Designing a minibinder against inorganic pyrophosphatase

Target, inorganic pyrophosphatase: MRNLYDYPIGEKSPDEFNVIIEVPTGSNNKYEYNAEKDIFELDRVLFSSVHYPGCYGFIPQTLGGDGDPLDAVVLTGEPLITGSVLSVRPIGYLKMTDDKGQDEKILAVPVNDPRFNERHNLSDIRKHVLLEIEHFFRIYKDLEKKFVDIDKWYDAQDTKKLVLEAHSNFKK

Starting binder, 71 residues: GDDDDDFYEELENPNNPLVVALRAEGFPERNMVPGAFYLSRYLDDLGYDYEDMSPAELRAAAARFIRLLRQ

Here is the predicted structure of the unmutated complex.
Amino acid sequence: MRNLYDYPIGEKSPDEFNVIIEVPTGSNNKYEYNAEKDIFELDRVLFSSVHYPGCYGFIPQTLGGDGDPLDAVVLTGEPLITGSVLSVRPIGYLKMTDDKGQDEKILAVPVNDPRFNERHNLSDIRKHVLLEIEHFFRIYKDLEKKFVDIDKWYDAQDTKKLVLEAHSNFKK
Amino acid sequence: GDDDDDFYEELENPNNPLVVALRAEGFPERNMVPGAFYLSRYLDDLGYDYEDMSPAELRAAAARFIRLLRQ
Repeated sequence: MRNLYDYPIGEKSPDEFNVIIEVPTGSNNKYEYNAEKDIFELDRVLFSSVHYPGCYGFIPQTLGGDGDPLDAVVLTGEPLITGSVLSVRPIGYLKMTDDKGQDEKILAVPVNDPRFNERHNLSDIRKHVLLEIEHFFRIYKDLEKKFVDIDKWYDAQDTKKLVLEAHSNFKK
Repeated sequence: GDDDDDFYEELENPNNPLVVALRAEGFPERNMVPGAFYLSRYLDDLGYDYEDMSPAELRAAAARFIRLLRQ
């Protein structure tokens, strides 16, 4: 059966790769792809002050440690609608450990948006943007009543290795 | 800018009034900084400046925030 998990990762992976957007930046609505039904569902509505710090989605043709695709936060100028696909360049990833093991949140920017042409590494991202992403996932895990331990941000090179490994694991 | 970074750093101060209010209401210590961040945003959305609020007002606001956050 074909669904969006099988969408092409992109021929320039891991230097550039596709993200399928689930949640527009600034949304309080957590939209989530249901691969069995091949639809996007509203999973929950977050409290009004808790909104997504970027467009949120997944990298197709990747297999993370939890058996789902890798997750990505994509910084954009305007919200991208649910189900949009775009090519991104990795900046870094936030590594966390929860009760199910390792969890990685990739930070990326659009390849084709000139507002982000000078964004290539963590040092190109303002500190408060990185902190807001950390705060968001800490609060979100608290809503799930789960323990989370944030390790740190890893750079763009580390992120490319992560994506390459997860894509290889999907192909197995 | 610099003003944004100063705000985020101020939330790490254990004596920040937002942090004090959340602690008094039993918010988890490991999530105190992100909790204070979103409490501040909640108050801003309501038109309040937390620096103008009394400790009692902030504690009541923190209690409401925690209940609403976890609904």

All structures and binding effects here are computed rather than measured, and may be mistaken.

The binder with P28Y and F65I is predicted to fall far short of the parent sequence, here the starting design. The binder's Pro28, in a loop, only grazes target Asp142, while Phe65 in helix 4 rests against target Phe47. The variant has no reliable pose. Losing an aromatic pairing or loosening the loop could each be costly, and this step cannot separate them.

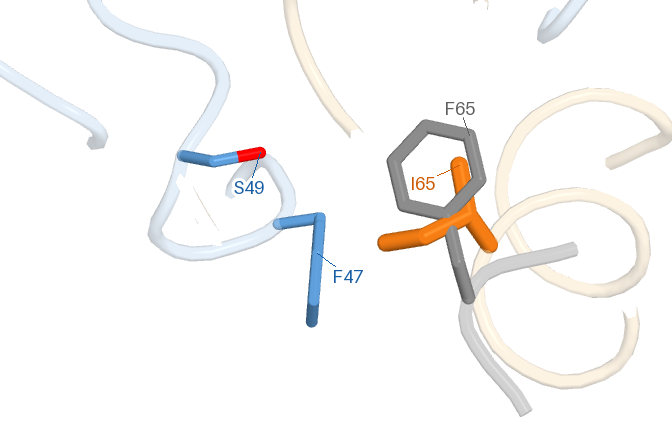
F65I laid onto the parent's pose near target Phe47 and Ser49, with the old side chain gray, the new one orange and target residues blue. Only one of the repeated predictions is pictured each time, with dashes for its possible hydrogen bonds; the discussion ignores those that don't recur across predictions.

The predicted effect of L68Q on binding is detrimental. The binder's Leu68, also in helix 4, lies against target Phe47. The glutamine variant cannot be placed with confidence, but a polar amide is probably a poorer cover for that ring than leucine.

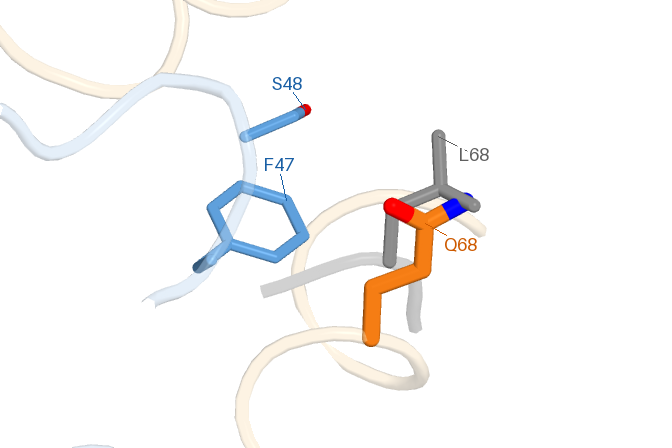
L68Q beside target Phe47 and Ser48.

The sequence containing F37Q is modelled as binding the target much more loosely. Phe37 in the binder's helix 3 lies across target Glu132 and His135, and no dependable pose emerges without it. Although both partners are polar, they seem to favor a broad ring over a flexible amide.

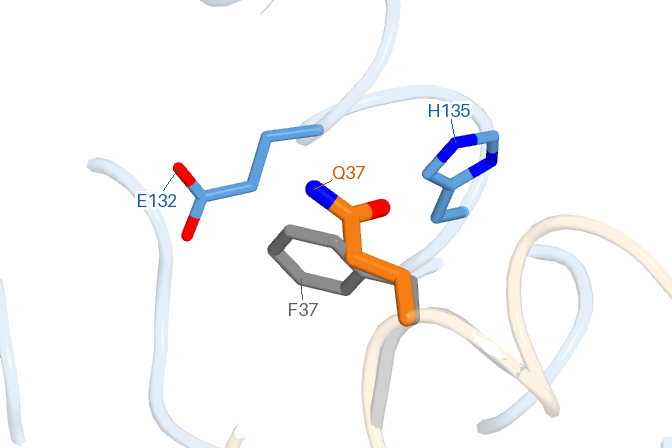
F37Q laid onto the parent's pose, with target Glu132 and His135.

Prediction places R41K with L69M below the parent sequence. The binder's Arg41, in helix 3, hydrogen-bonds to target His51 and the backbone of Ser49, and forms a salt bridge with Glu132. Leu69 in helix 4 contacts target Phe47 and Leu143. Lysine keeps the charge but lacks arginine's wide fan of hydrogen-bond donors, and methionine is more flexible than leucine. The pose is uncertain, and either swap could be responsible.

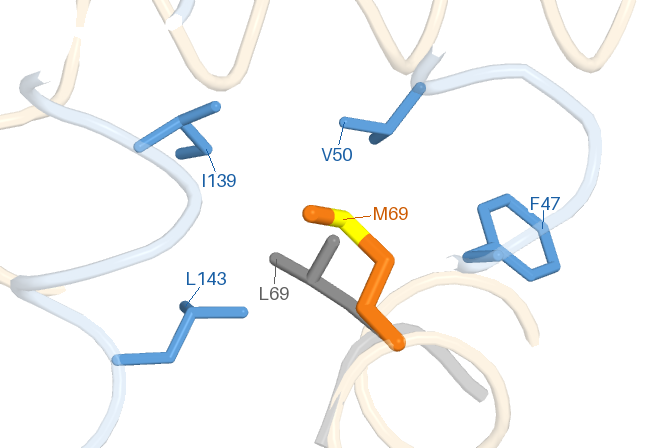
L69M among target Phe47, Val50, Ile139 and Leu143.

Variant F65K is predicted to be strongly affinity-lowering. It replaces the binder ring that meets target Phe47 with a charged chain, and its placement is unreliable. Neither variant lacking Phe65 fares well, which suggests that the ring matters to the interface, the binder's fold or both.

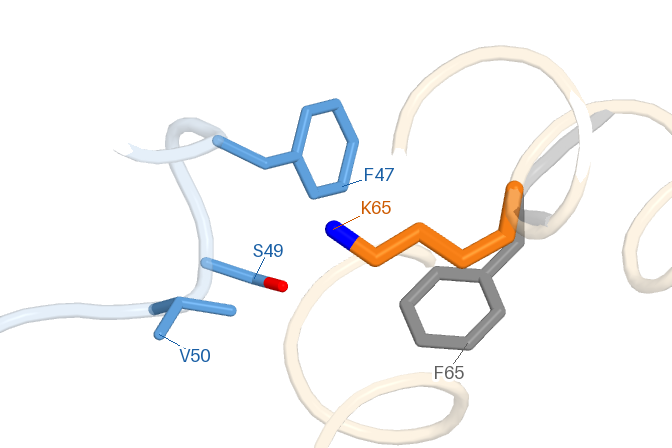
F65K laid onto the parent's pose, with target Phe47, Ser49 and Val50.

A first look at R70Y suggests that it helps predicted binding. Arg70, near the end of the binder's helix 4, forms a salt bridge with target Asp142. Tyrosine hydrogen-bonds to the same residue and also packs against it and Leu143. The added packing plausibly outweighs losing both the salt bridge and a hydrogen bond from binder Asn31 to Asp142. R70Y joins the parent sequence.

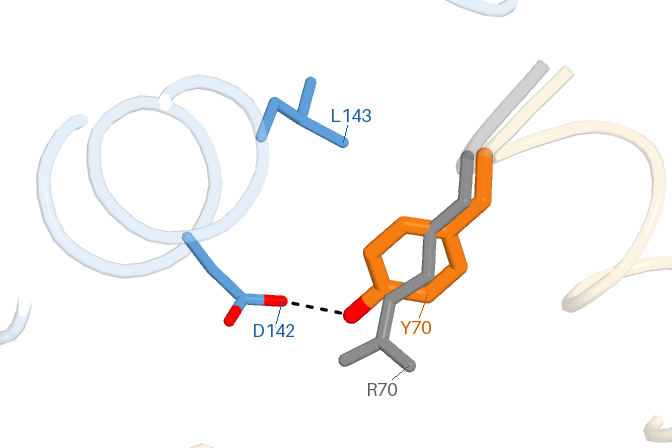
R70Y with target Asp142 and Leu143.

The binder with R41Q is expected to underperform the parent sequence. Shorter and uncharged, glutamine only brushes target Ser49, His51 and Glu132, where arginine makes hydrogen bonds and a salt bridge. Binder Asn31 regains its bond to target Asp142, apparently too little to compensate. This lone swap points to the value of Arg41 itself.

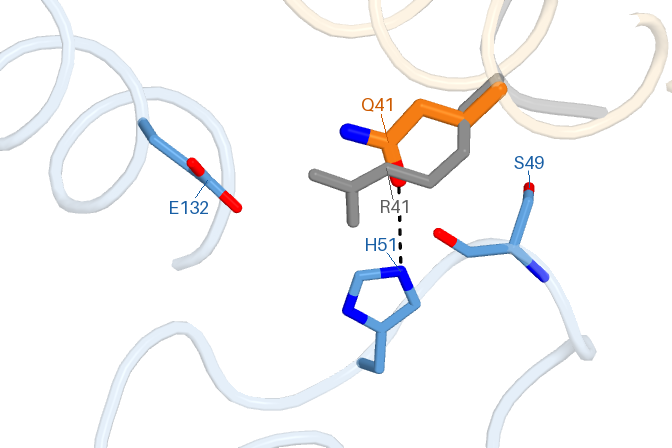
R41Q with target Ser49, His51 and Glu132.

The computed effect of N31D with F37H on binding is severely detrimental. The binder's loop residue Asn31 sits at the fringe of target Arg138, Ile139 and Asp142, so aspartate there might repel Asp142. Histidine offers target Glu132 and His135 a smaller, more polar ring than Phe37 does. A cost at position 37 would agree with F37Q, but the pose is unresolved and the swaps are not separated.

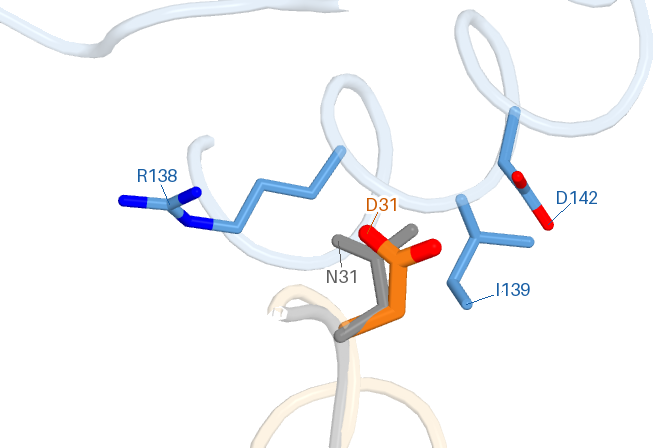
N31D laid onto the parent's pose, with target Arg138, Ile139 and Asp142.

The sequence containing V33K is predicted to bind far more loosely. Val33 in the binder's helix 3 makes only light contact with target His135, and the variant has no trustworthy pose. So small a contact does not explain so large a loss, though a long, charged side chain may simply not fit here.

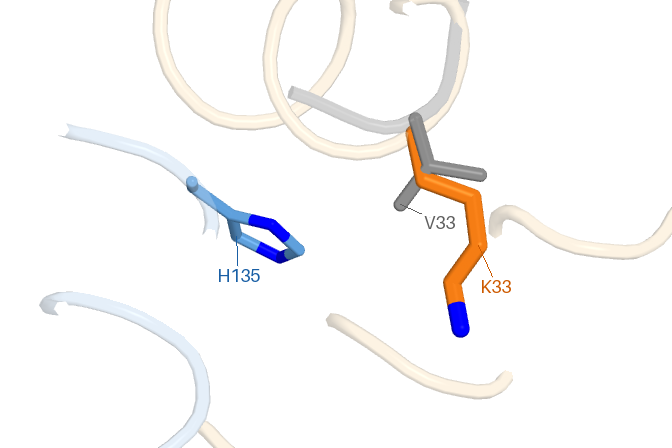
V33K laid onto the parent's pose beside target His135.

Modelling puts S40N above the parent sequence. Neither serine nor asparagine at this position in the binder's helix 3 holds a steady contact with the target. Elsewhere, binder Asp5 comes to rest against target Lys127, but the contacts give no clear reason for the gain. S40N is carried forward alongside R70Y.

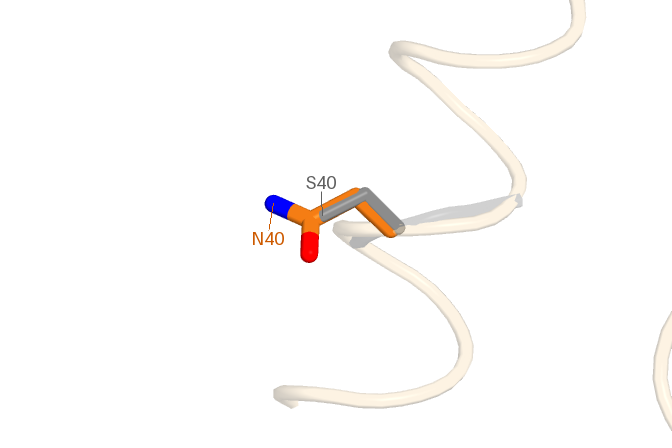
S40N, with no target residue close enough to be drawn.

Variant Y70M comes out as affinity-lowering in the prediction. Methionine has neither the hydroxyl nor the ring of the binder's Tyr70, and hardly reaches target Asp142 and Leu143. Binder Asn31 bonds to Asp142 again and Leu69 gains contact with target Phe47, without making up the difference. Taken with R70Y, this suggests that the site rewards hydrogen bonding and packing together.

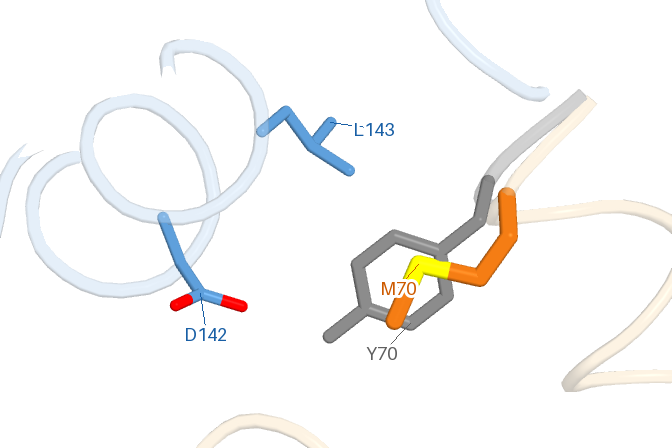
Y70M with target Asp142 and Leu143.

On a quick pass, P34E with G35W seems to hurt predicted binding badly. Both lie in the binder's helix 3. Glu34 keeps proline's contacts with target His135, Arg138 and Ile139 and adds a salt bridge to Arg138. Where Gly35 just skims Ile139, tryptophan covers Ile139, Asp142 and Leu143 and hydrogen-bonds to Asp142. However, binder Tyr70 loses its hold on Asp142, and Tyr38 comes away from target Phe136. The bulky ring may crowd out better contacts, or the helix may need its proline.

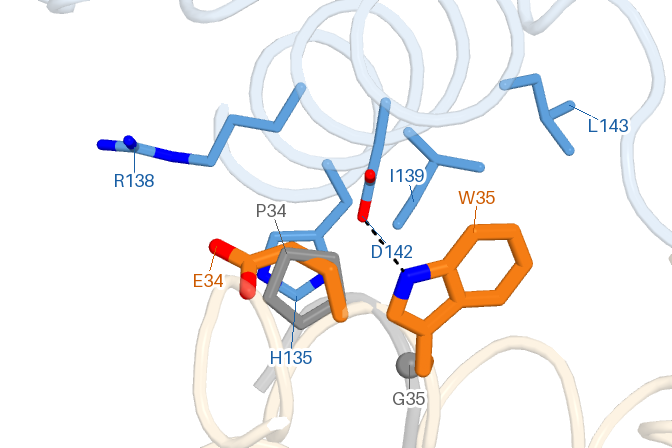
P34E and G35W with target His135, Arg138, Ile139, Asp142 and Leu143.

The binder with D4P and Y8M is predicted to outbind the parent sequence by a wide margin. In helix 1, Pro4 lies against target His128 as aspartate did. Met8 keeps tyrosine's contacts with target His128, Leu131 and His135 and adds Glu132. Binder Asp3 and Asp5 now form salt bridges with target Arg126, and Asp5 moves from Lys127 onto His128, while binder Tyr38 loses a hydrogen bond to the backbone of target Phe136. Proline may steady the start of the helix and methionine may let it seat more closely, but neither is tested alone. Both swaps enter the parent sequence.

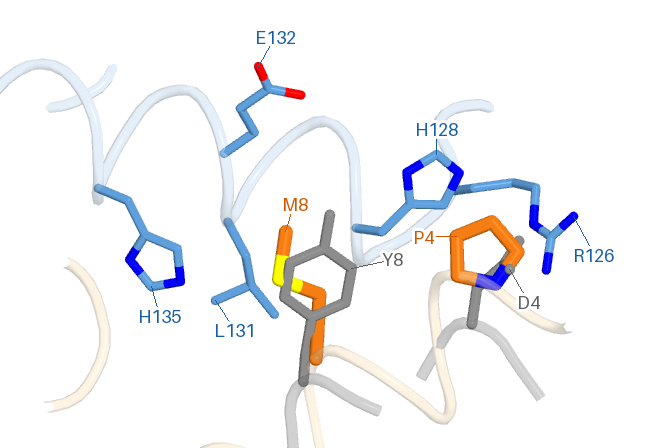
D4P and Y8M with target Arg126, His128, Leu131, Glu132 and His135.

The modelled effect of D5W on binding is strongly detrimental. The binder's Asp5 pairs with target Arg126 and hydrogen-bonds to the backbone of His128. Tryptophan gives up both to lie against Lys127 and Leu131. Other contacts shift too, with binder Val33 leaving target His135 and Leu69 leaving Phe47. This basic patch appears to prefer a small acid to a large ring.

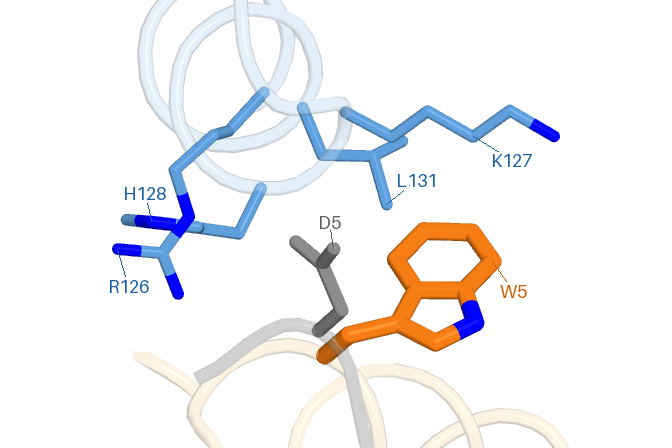
D5W with target Arg126, Lys127, His128 and Leu131.

The sequence containing N31D and L69M is expected to bind much more loosely. As before, the binder gains an acid near target Asp142 and loses the branched leucine that meets target Phe47 and Leu143. No convincing pose results. Each swap has now appeared in two weaker variants, but never alone, so the cause stays open.

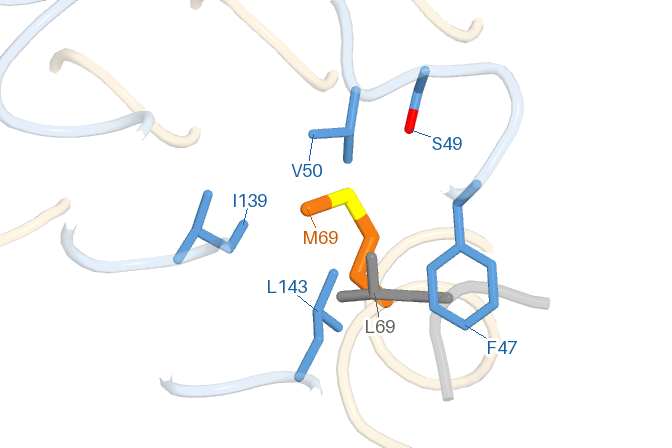
L69M laid onto the parent's pose, with target Phe47, Val50, Ile139 and Leu143.

The calculation places Y38F with R41N below the parent sequence. At position 38 in the binder's helix 3, phenylalanine keeps tyrosine's packing against target Val50, His135, Phe136 and Ile139, and the binder backbone still hydrogen-bonds to Ser49, though packing there is lost. Asn41 holds on to target Ser49 but lacks arginine's links to His51 and Glu132. Binder Leu69 also slips off target Phe47. Given R41Q, losing arginine is a likely contributor, while the worth of the tyrosine hydroxyl remains unsettled.

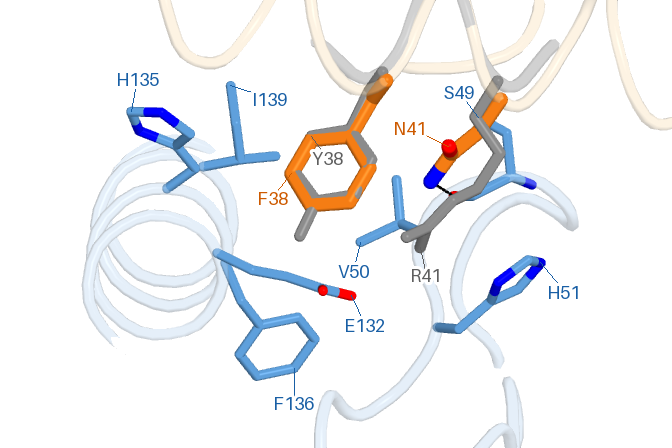
Y38F and R41N with target Ser49, Val50, His51, Glu132, His135, Phe136 and Ile139.

Variant Y38Q is computed to be sharply affinity-lowering. It removes the binder ring that sits among target Ser49, Val50, His135, Phe136 and Ile139, and the complex can no longer be modelled confidently. Glutamine is probably too slim and polar for this largely hydrophobic pocket, where the phenylalanine variant retains most of the packing.

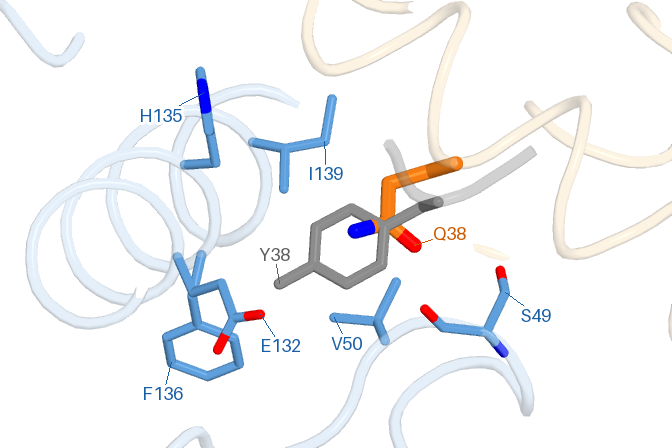
Y38Q laid onto the parent's pose, with target Ser49, Val50, His135, Phe136 and Ile139.

The best design carries D4P, Y8M, S40N and R70Y. It is predicted to bind far better than the starting binder, and its interface is modelled with confidence.

Final binder: GDDPDDFMEELENPNNPLVVALRAEGFPERNMVPGAFYLNRYLDDLGYDYEDMSPAELRAAAARFIRLLYQ

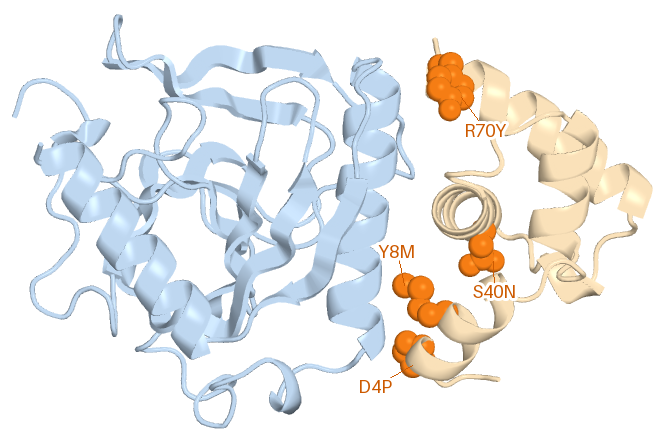
The final complex, with the target pale blue, the binder pale orange and side chains that differ from the start as orange spheres.

The predictions favor a binder whose helix 3 carries the center of the interface. It needs an aromatic ring at 38 for the pocket by target Phe136 and Ile139, phenylalanine at 37 over Glu132 and His135, and arginine at 41 to link Ser49, His51 and Glu132. Around target Phe47, the favored binder side chains are hydrophobic, notably Phe65 and Leu68, with Tyr42 and Leu69 alongside. At 70, tyrosine does better than arginine or methionine against target Asp142 and Leu143.

In helix 1, the models favor binder Pro4 and Met8 as a pair, with Asp5 facing target Arg126 and His128. Asn40 also helps, for unclear reasons. They disfavor glutamine at binder positions 37, 38, 41 and 68, lysine at 33 or 65, and tryptophan at 5. They also argue against combining Glu34 with Trp35, whose new contacts come at the expense of established ones.